# Side-chain changes in a minibinder against a Methanosarcina protein adenylyltransferase

The binder covers a mixed surface on a protein adenylyltransferase from Methanosarcina. One part is a helix bearing exposed leucines and a valine, and beside it lie acidic residues on strands and loops and a short helical turn.

Target sequence: MQTAEEREELFRKISSFLKKYGATRVSIFGSYVRGEEKPESDIDVLVEFADRKSLLTLVNIELELSDYLGIKVDLLTEKSISPYLIDGIKKEAKVISE

Starting binder, 85 residues: SKEELKEELRELLIKLGFSEKFVDELMKYAHDKEVINRMEEEAKKVKRVEARDALIILKGAKFAVANNDEDLLRQAIELVKKFLQ

Predicted complex (target, then binder):
Amino acid sequence: MQTAEEREELFRKISSFLKKYGATRVSIFGSYVRGEEKPESDIDVLVEFADRKSLLTLVNIELELSDYLGIKVDLLTEKSISPYLIDGIKKEAKVISE
Amino acid sequence: SKEELKEELRELLIKLGFSEKFVDELMKYAHDKEVINRMEEEAKKVKRVEARDALIILKGAKFAVANNDEDLLRQAIELVKKFLQ
């Protein structure tokens, strides 16, 4: 279980990291927003970038963020989310940087 | 076409040693949490490459298929081809 302060610090680390790569908007969704996360839970991150990223850059960003946090990260862009799920995800998502 | 690129990517992933069943699931359900969460396990099953490299390949395929983007699909194909040499 994480305190509110620990969760805030986690979110700041995520936003700071992704902003270095040119993220224009960073949101959290899934178990970490619903307060349902477990020790093994990944953290679901929705990101928007100003510039087009190469495939390897996207993969590296996700892996480096996971290593930095010590938490499995599931990094998604708006286009990589099922069109049938995107509206629900965006409704629950908590914007942590823009 | 995007469909031809997806079929080529599918064939290359199977050739590299990924399970045909899992590759089919990834191609159809690239945004599905259960499919995404199984990538680490599936990457460890491939013997032709190190598990870390297999995971990079699967994550690249996920991004390319989920975005349904020709340029990303070509990049994913090139990535797999490098490991098949």

All structures and binding effects described here are computed, not measured.

At the start, the binder's fourth and fifth helices lie across target L55, L56, L58, V59 and L63, while K33 on its third helix reaches target D42, D44 and D74. Each trial mutates the incumbent, the best design so far, and is compared with it. Mutations always refer to the binder.

## Trial 1: D32S

D32S is expected to enhance affinity and becomes the incumbent. Neither side chain at this loop position makes lasting contact with the target. Nearby, binder I36 comes to rest on target D74, and binder K33 loses its salt bridge to that residue. Removing a negative charge near an acidic patch may be the benefit, though the contacts do not establish it.

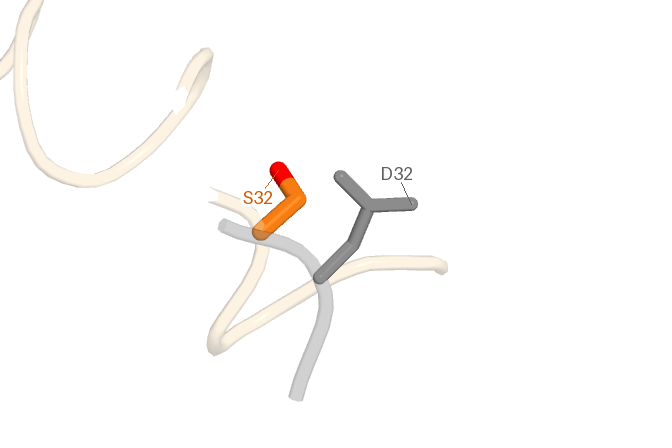
D32S, with no target residue near enough to draw; close-ups show the old side chain in gray, the new one in orange and target residues in blue. Only one of the repeated predictions is pictured each time, with dashes for its possible hydrogen bonds; the description keeps to bonds found in a majority of the models.

## Trial 2: I36L + F63D + L72Q

I36L + F63D + L72Q is expected to hurt badly and is dropped. Binder F63, on the fourth helix, lies against target L58, V59, E62 and L75. Aspartate gives up that packing and brings a like charge close to target E62 and D74. Binder L36 touches target D42 as well as D74, and binder Q72 keeps the contact with target L55. F63D is the likeliest culprit, but the three mutations are not separated.

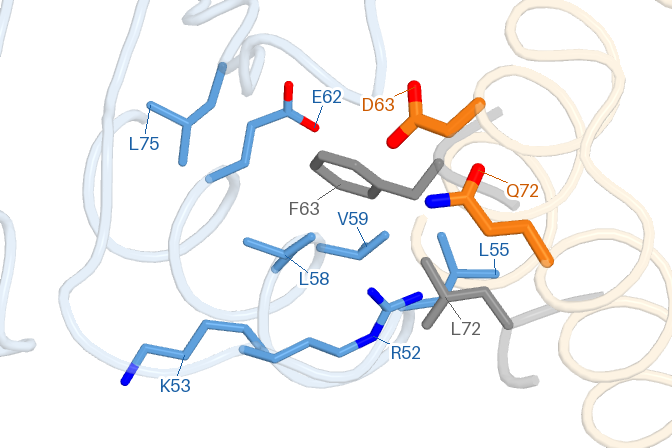
F63D + L72Q beside target L55, L58, V59, E62 and L75.

## Trial 3: F63K

F63K is expected to reduce affinity, so phenylalanine stays. The lysine lies along target L55 and V59, forms a salt bridge with target E62 and hydrogen-bonds to the backbone of target L75. However, it leaves target L58, and binder K62 loses its own bridge to E62. New polar bonds apparently do not make up for an aromatic ring on this largely nonpolar patch.

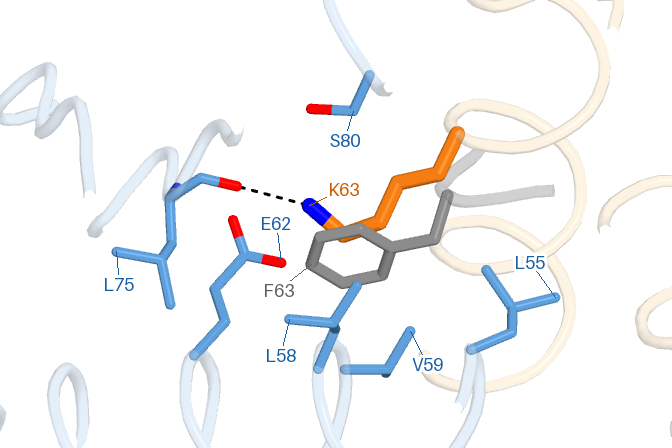
F63K among target L55, L58, V59, E62 and L75.

## Trial 4: F63N

With F63N, affinity is expected to fall sharply, and the incumbent stands. Asparagine touches only target L55, abandoning the ring's contacts, and the bridge from binder K62 to target E62 goes again. Since asparagine is neutral, charge repulsion is not needed for a large loss here. Nonpolar bulk seems to matter, and lysine's long chain may supply some of it.

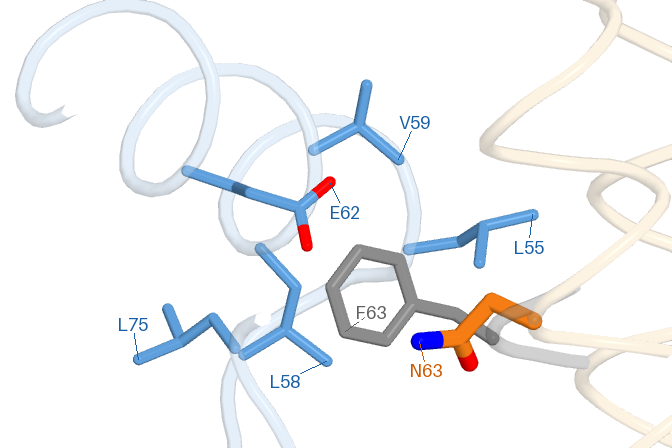
F63N with target L55, L58, V59, E62 and L75.

## Trial 5: I36T + N67S + D71N

I36T + N67S + D71N is expected to leave affinity about the same and is not kept. Binder T36 loses hold of target D74, binder S67 gives up the hydrogen bond to target T77, and binder N71 only grazes target R52, where aspartate made a salt bridge. Binder K33 regains its bridge to target D74. These contacts may be modest contributors, or the changes may offset one another.

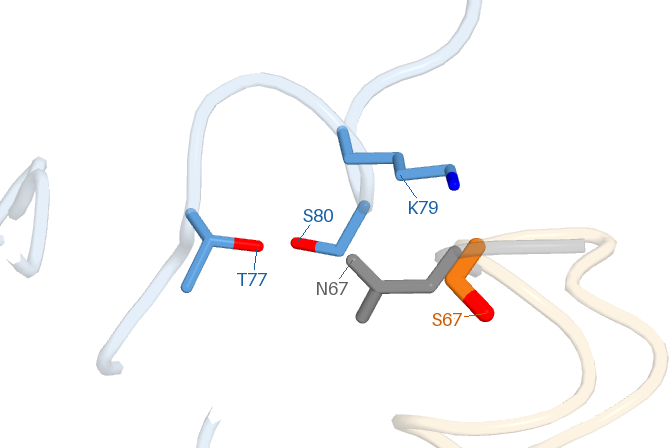
N67S near target T77, K79 and S80.

## Trial 6: Q75F

Q75F is expected to hurt severely and is discarded. Binder Q75, on the fifth helix, rests against target L55 and hydrogen-bonds to its backbone. With phenylalanine, the binder cannot be placed reliably on the target, so the new contacts are unknown. The ring cannot form that bond and may also be too bulky.

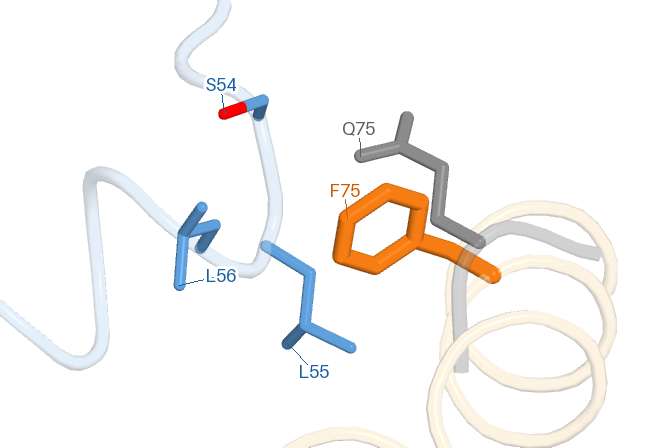
Q75F beside target S54, L55 and L56.

## Trial 7: K33S

Little change in affinity is expected from K33S, and lysine is retained. Serine loses the salt bridges to target D42 and D44 and finds no replacement. Those bridges probably contribute little overall, as is common for exposed ion pairs that compete with water.

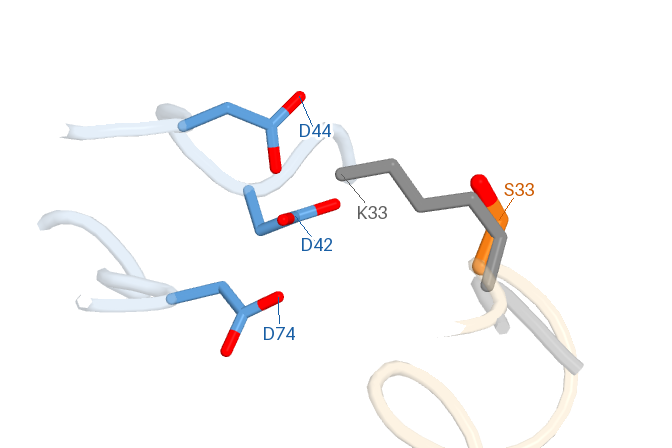
K33S facing target D42, D44 and D74.

## Trial 8: N67E

N67E is expected to help and joins the incumbent. At the end of the fourth helix, asparagine hydrogen-bonds to target T77 and touches target S80. Glutamate preserves both interactions and also lies against target T77 and K79. Its reach and its negative charge near the lysine plausibly suit this spot, although no salt bridge appears.

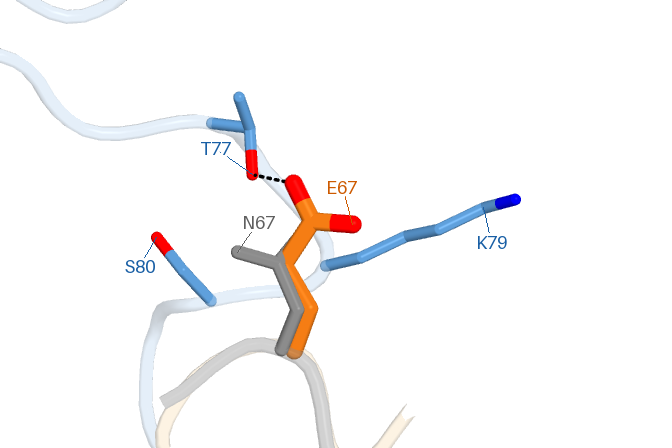
N67E against target T77, K79 and S80.

## Trial 9: I36V

I36V is expected to make no real difference, so the incumbent is unchanged. Valine sits against target D74 just as isoleucine does, suggesting that the extra carbon at this third-helix position adds little.

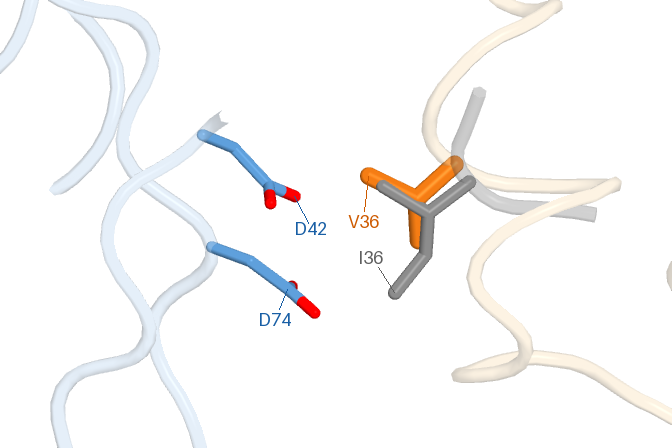
I36V next to target D42 and D74.

## Trial 10: A30P + H31N + I36V

An expected gain in affinity follows A30P + H31N + I36V, and all three are carried forward. Binder H31 touches target L76 and S80 and hydrogen-bonds to S80. Asparagine stays against L76 and bonds to the backbone of S80. Binder position 30 has no persistent target contact either way, though proline may stiffen the loop, and binder V36 still meets target D74. Because I36V alone is neutral, the gain probably involves the loop mutations, whose shares are unknown.

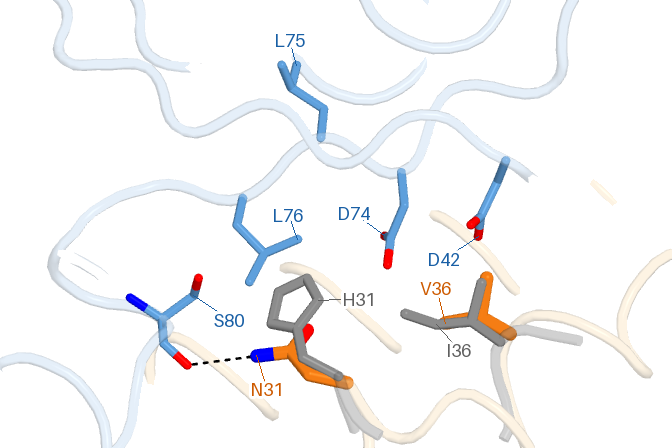
H31N + I36V with target D42, D74, L75, L76 and S80.

## Trial 11: G60A + E67N + Q75E

G60A + E67N + Q75E is expected to reduce affinity and is set aside. Binder A60 makes firmer contact with target L55 than glycine does, and binder E75 preserves both the contact with L55 and the bond to its backbone. Binder N67 keeps the bond to target T77 but loses target K79. Undoing the gain from trial 8 could account for the decline, though the other mutations may contribute.

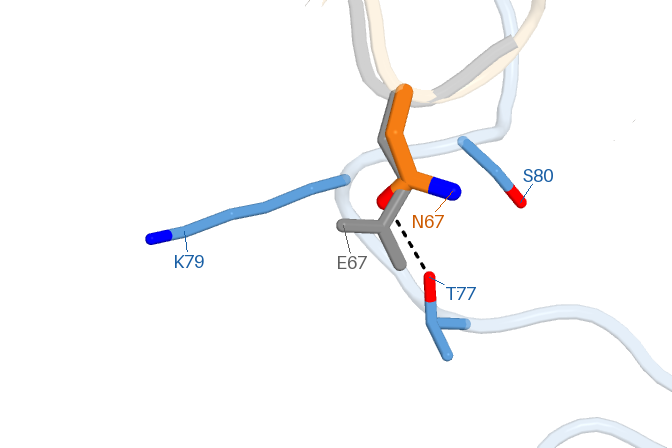
E67N alongside target T77, K79 and S80.

## Trial 12: Q75M

A large loss of affinity is expected from Q75M, and glutamine remains. Methionine is similar in size and still touches target L55, but the backbone hydrogen bond disappears. Both nonpolar replacements are thus very costly, while the design containing glutamate, which keeps the bond, suffers less. This suggests that the target backbone needs a polar partner here.

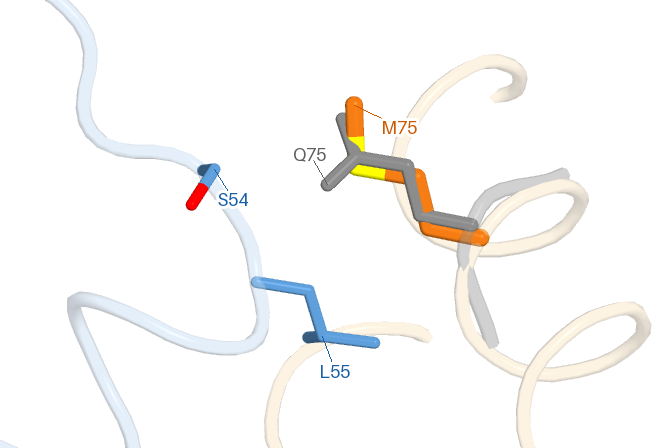
Q75M beside target S54 and L55.

## Trial 13: R52K

R52K is expected to neither help nor hurt, and it is not adopted. Binder R52, on the fourth helix, forms a salt bridge with target D67, whereas the shorter lysine makes no stable contact. This ion pair also appears dispensable.

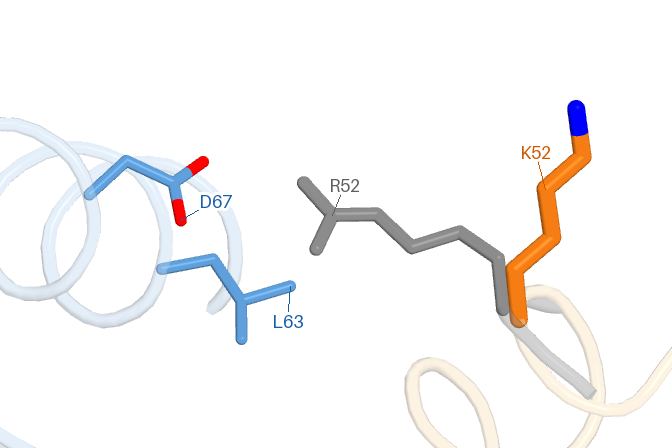
R52K near target L63 and D67.

## Trial 14: D71Y

For D71Y, expected affinity is essentially level, so the incumbent holds. In the incumbent, binder D71 only brushes target R52, while tyrosine lies against it. Binder L72 also gains contact with target L58, and binder Q75 with target S54. The added contact brings no evident benefit, perhaps because this end of the fifth helix is exposed.

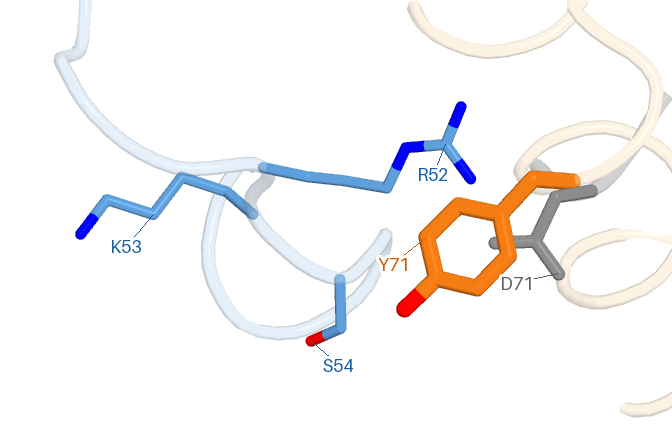
D71Y with target R52, K53 and S54.

## Trial 15: A66T

A66T is expected to hurt greatly and is rejected. Both side chains, on the fourth helix, touch target S80. With threonine, binder N31 loses its bond to the S80 backbone, and binder K33 loses its bridges to target D42 and D44. The branched side chain may crowd a close fit and displace the neighbouring loop. Given trial 7, the lost salt bridges are unlikely to be the main cause.

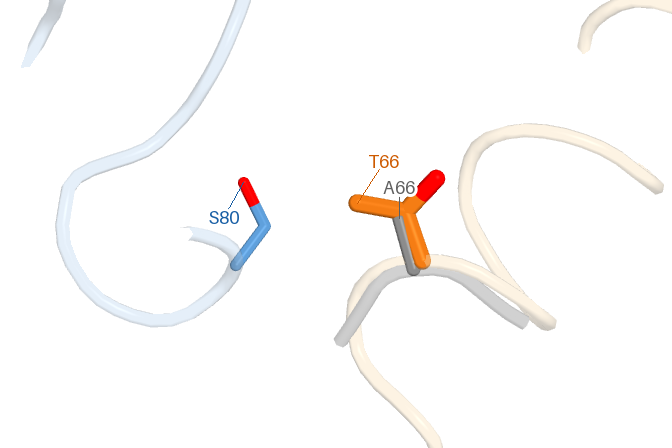
A66T against target S80.

## Trial 16: N37H + G60Y + K62Q

N37H + G60Y + K62Q is expected to reduce affinity steeply, and none is kept. Binder position 37 stays at the fringe near target D42. Binder Y60 presses against target L55, L56 and V59, where glycine left room, and binder Q62 loses the salt bridges to target E62 and D74. Binder I56 also leaves target V59, binder F63 leaves target L75, and binder E40 loses its bridge to target K72. Tyrosine may wedge the surfaces apart, but its effect cannot be separated from the lost charge.

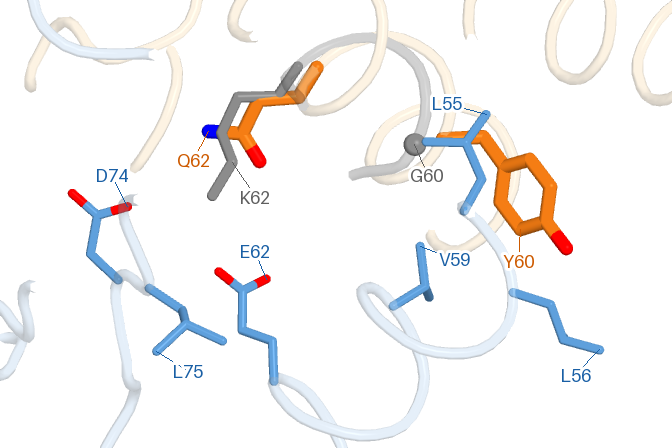
G60Y + K62Q among target L55, L56, V59, E62, D74 and L75.

## Trial 17: E67Y

E67Y is expected to hurt, so glutamate stays. Tyrosine keeps the hydrogen bond to target T77 and the contacts with target K79 and S80, and it also reaches target L58. The contacts alone do not explain the decline. Like asparagine, tyrosine lacks a negative charge to place near K79, which may matter.

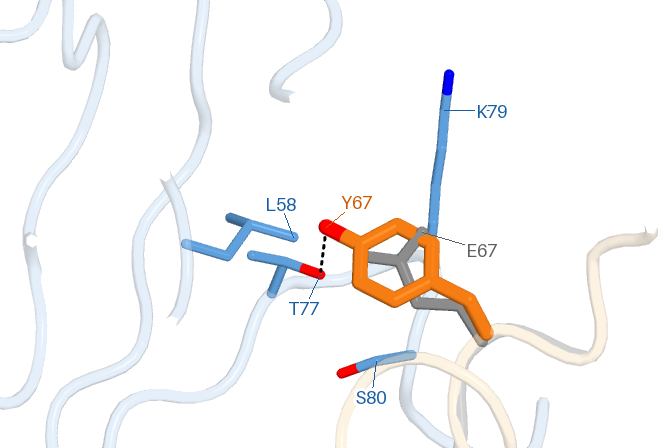
E67Y with target L58, T77, K79 and S80.

## The final design

The best design comes from trial 10 and carries A30P + H31N + D32S + I36V + N67E. It is expected to bind far better than the starting design, and its interface is predicted with confidence.

Final binder: SKEELKEELRELLIKLGFSEKFVDELMKYPNSKEVVNRMEEEAKKVKRVEARDALIILKGAKFAVAENDEDLLRQAIELVKKFLQ

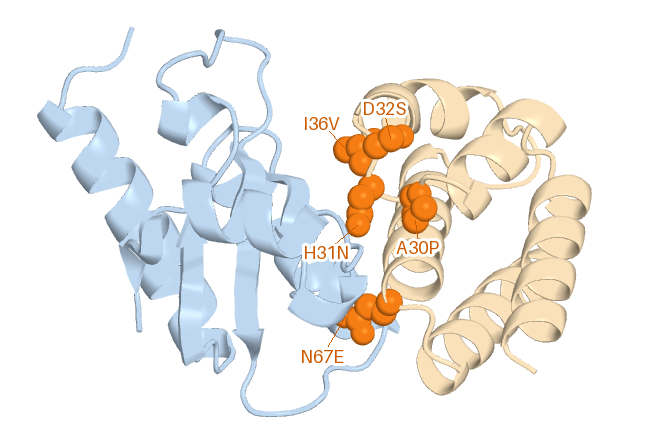
The final complex, with the target in pale blue, the binder in pale orange and side chains that differ from the start as orange spheres.

## What this target wants from a binder

The predictions favor a large nonpolar side chain at binder position 63, where phenylalanine covers target L58, V59, E62 and L75. They also favor glutamine at binder 75, bonded to the backbone of target L55, and a small alanine at binder 66 against target S80. Binder I56, K59, L72 and L79 complete the modelled cover of the target helix, though none is tested alone.

At the edge, the predictions favor glutamate at binder 67 beside target T77 and K79, serine over aspartate at binder 32, and the P30 and N31 loop taken together. Binder positions 33, 36, 52 and 71 tolerate the single mutations tried.

The changes to avoid, by these predictions, are polar or charged residues at binder 63, nonpolar residues at 75, threonine at 66 and tyrosine at 67. Bulk at binder 60 combined with loss of the charge at 62 is also suspect. Close fit and backbone hydrogen bonding appear to matter more than additional contacts or peripheral salt bridges.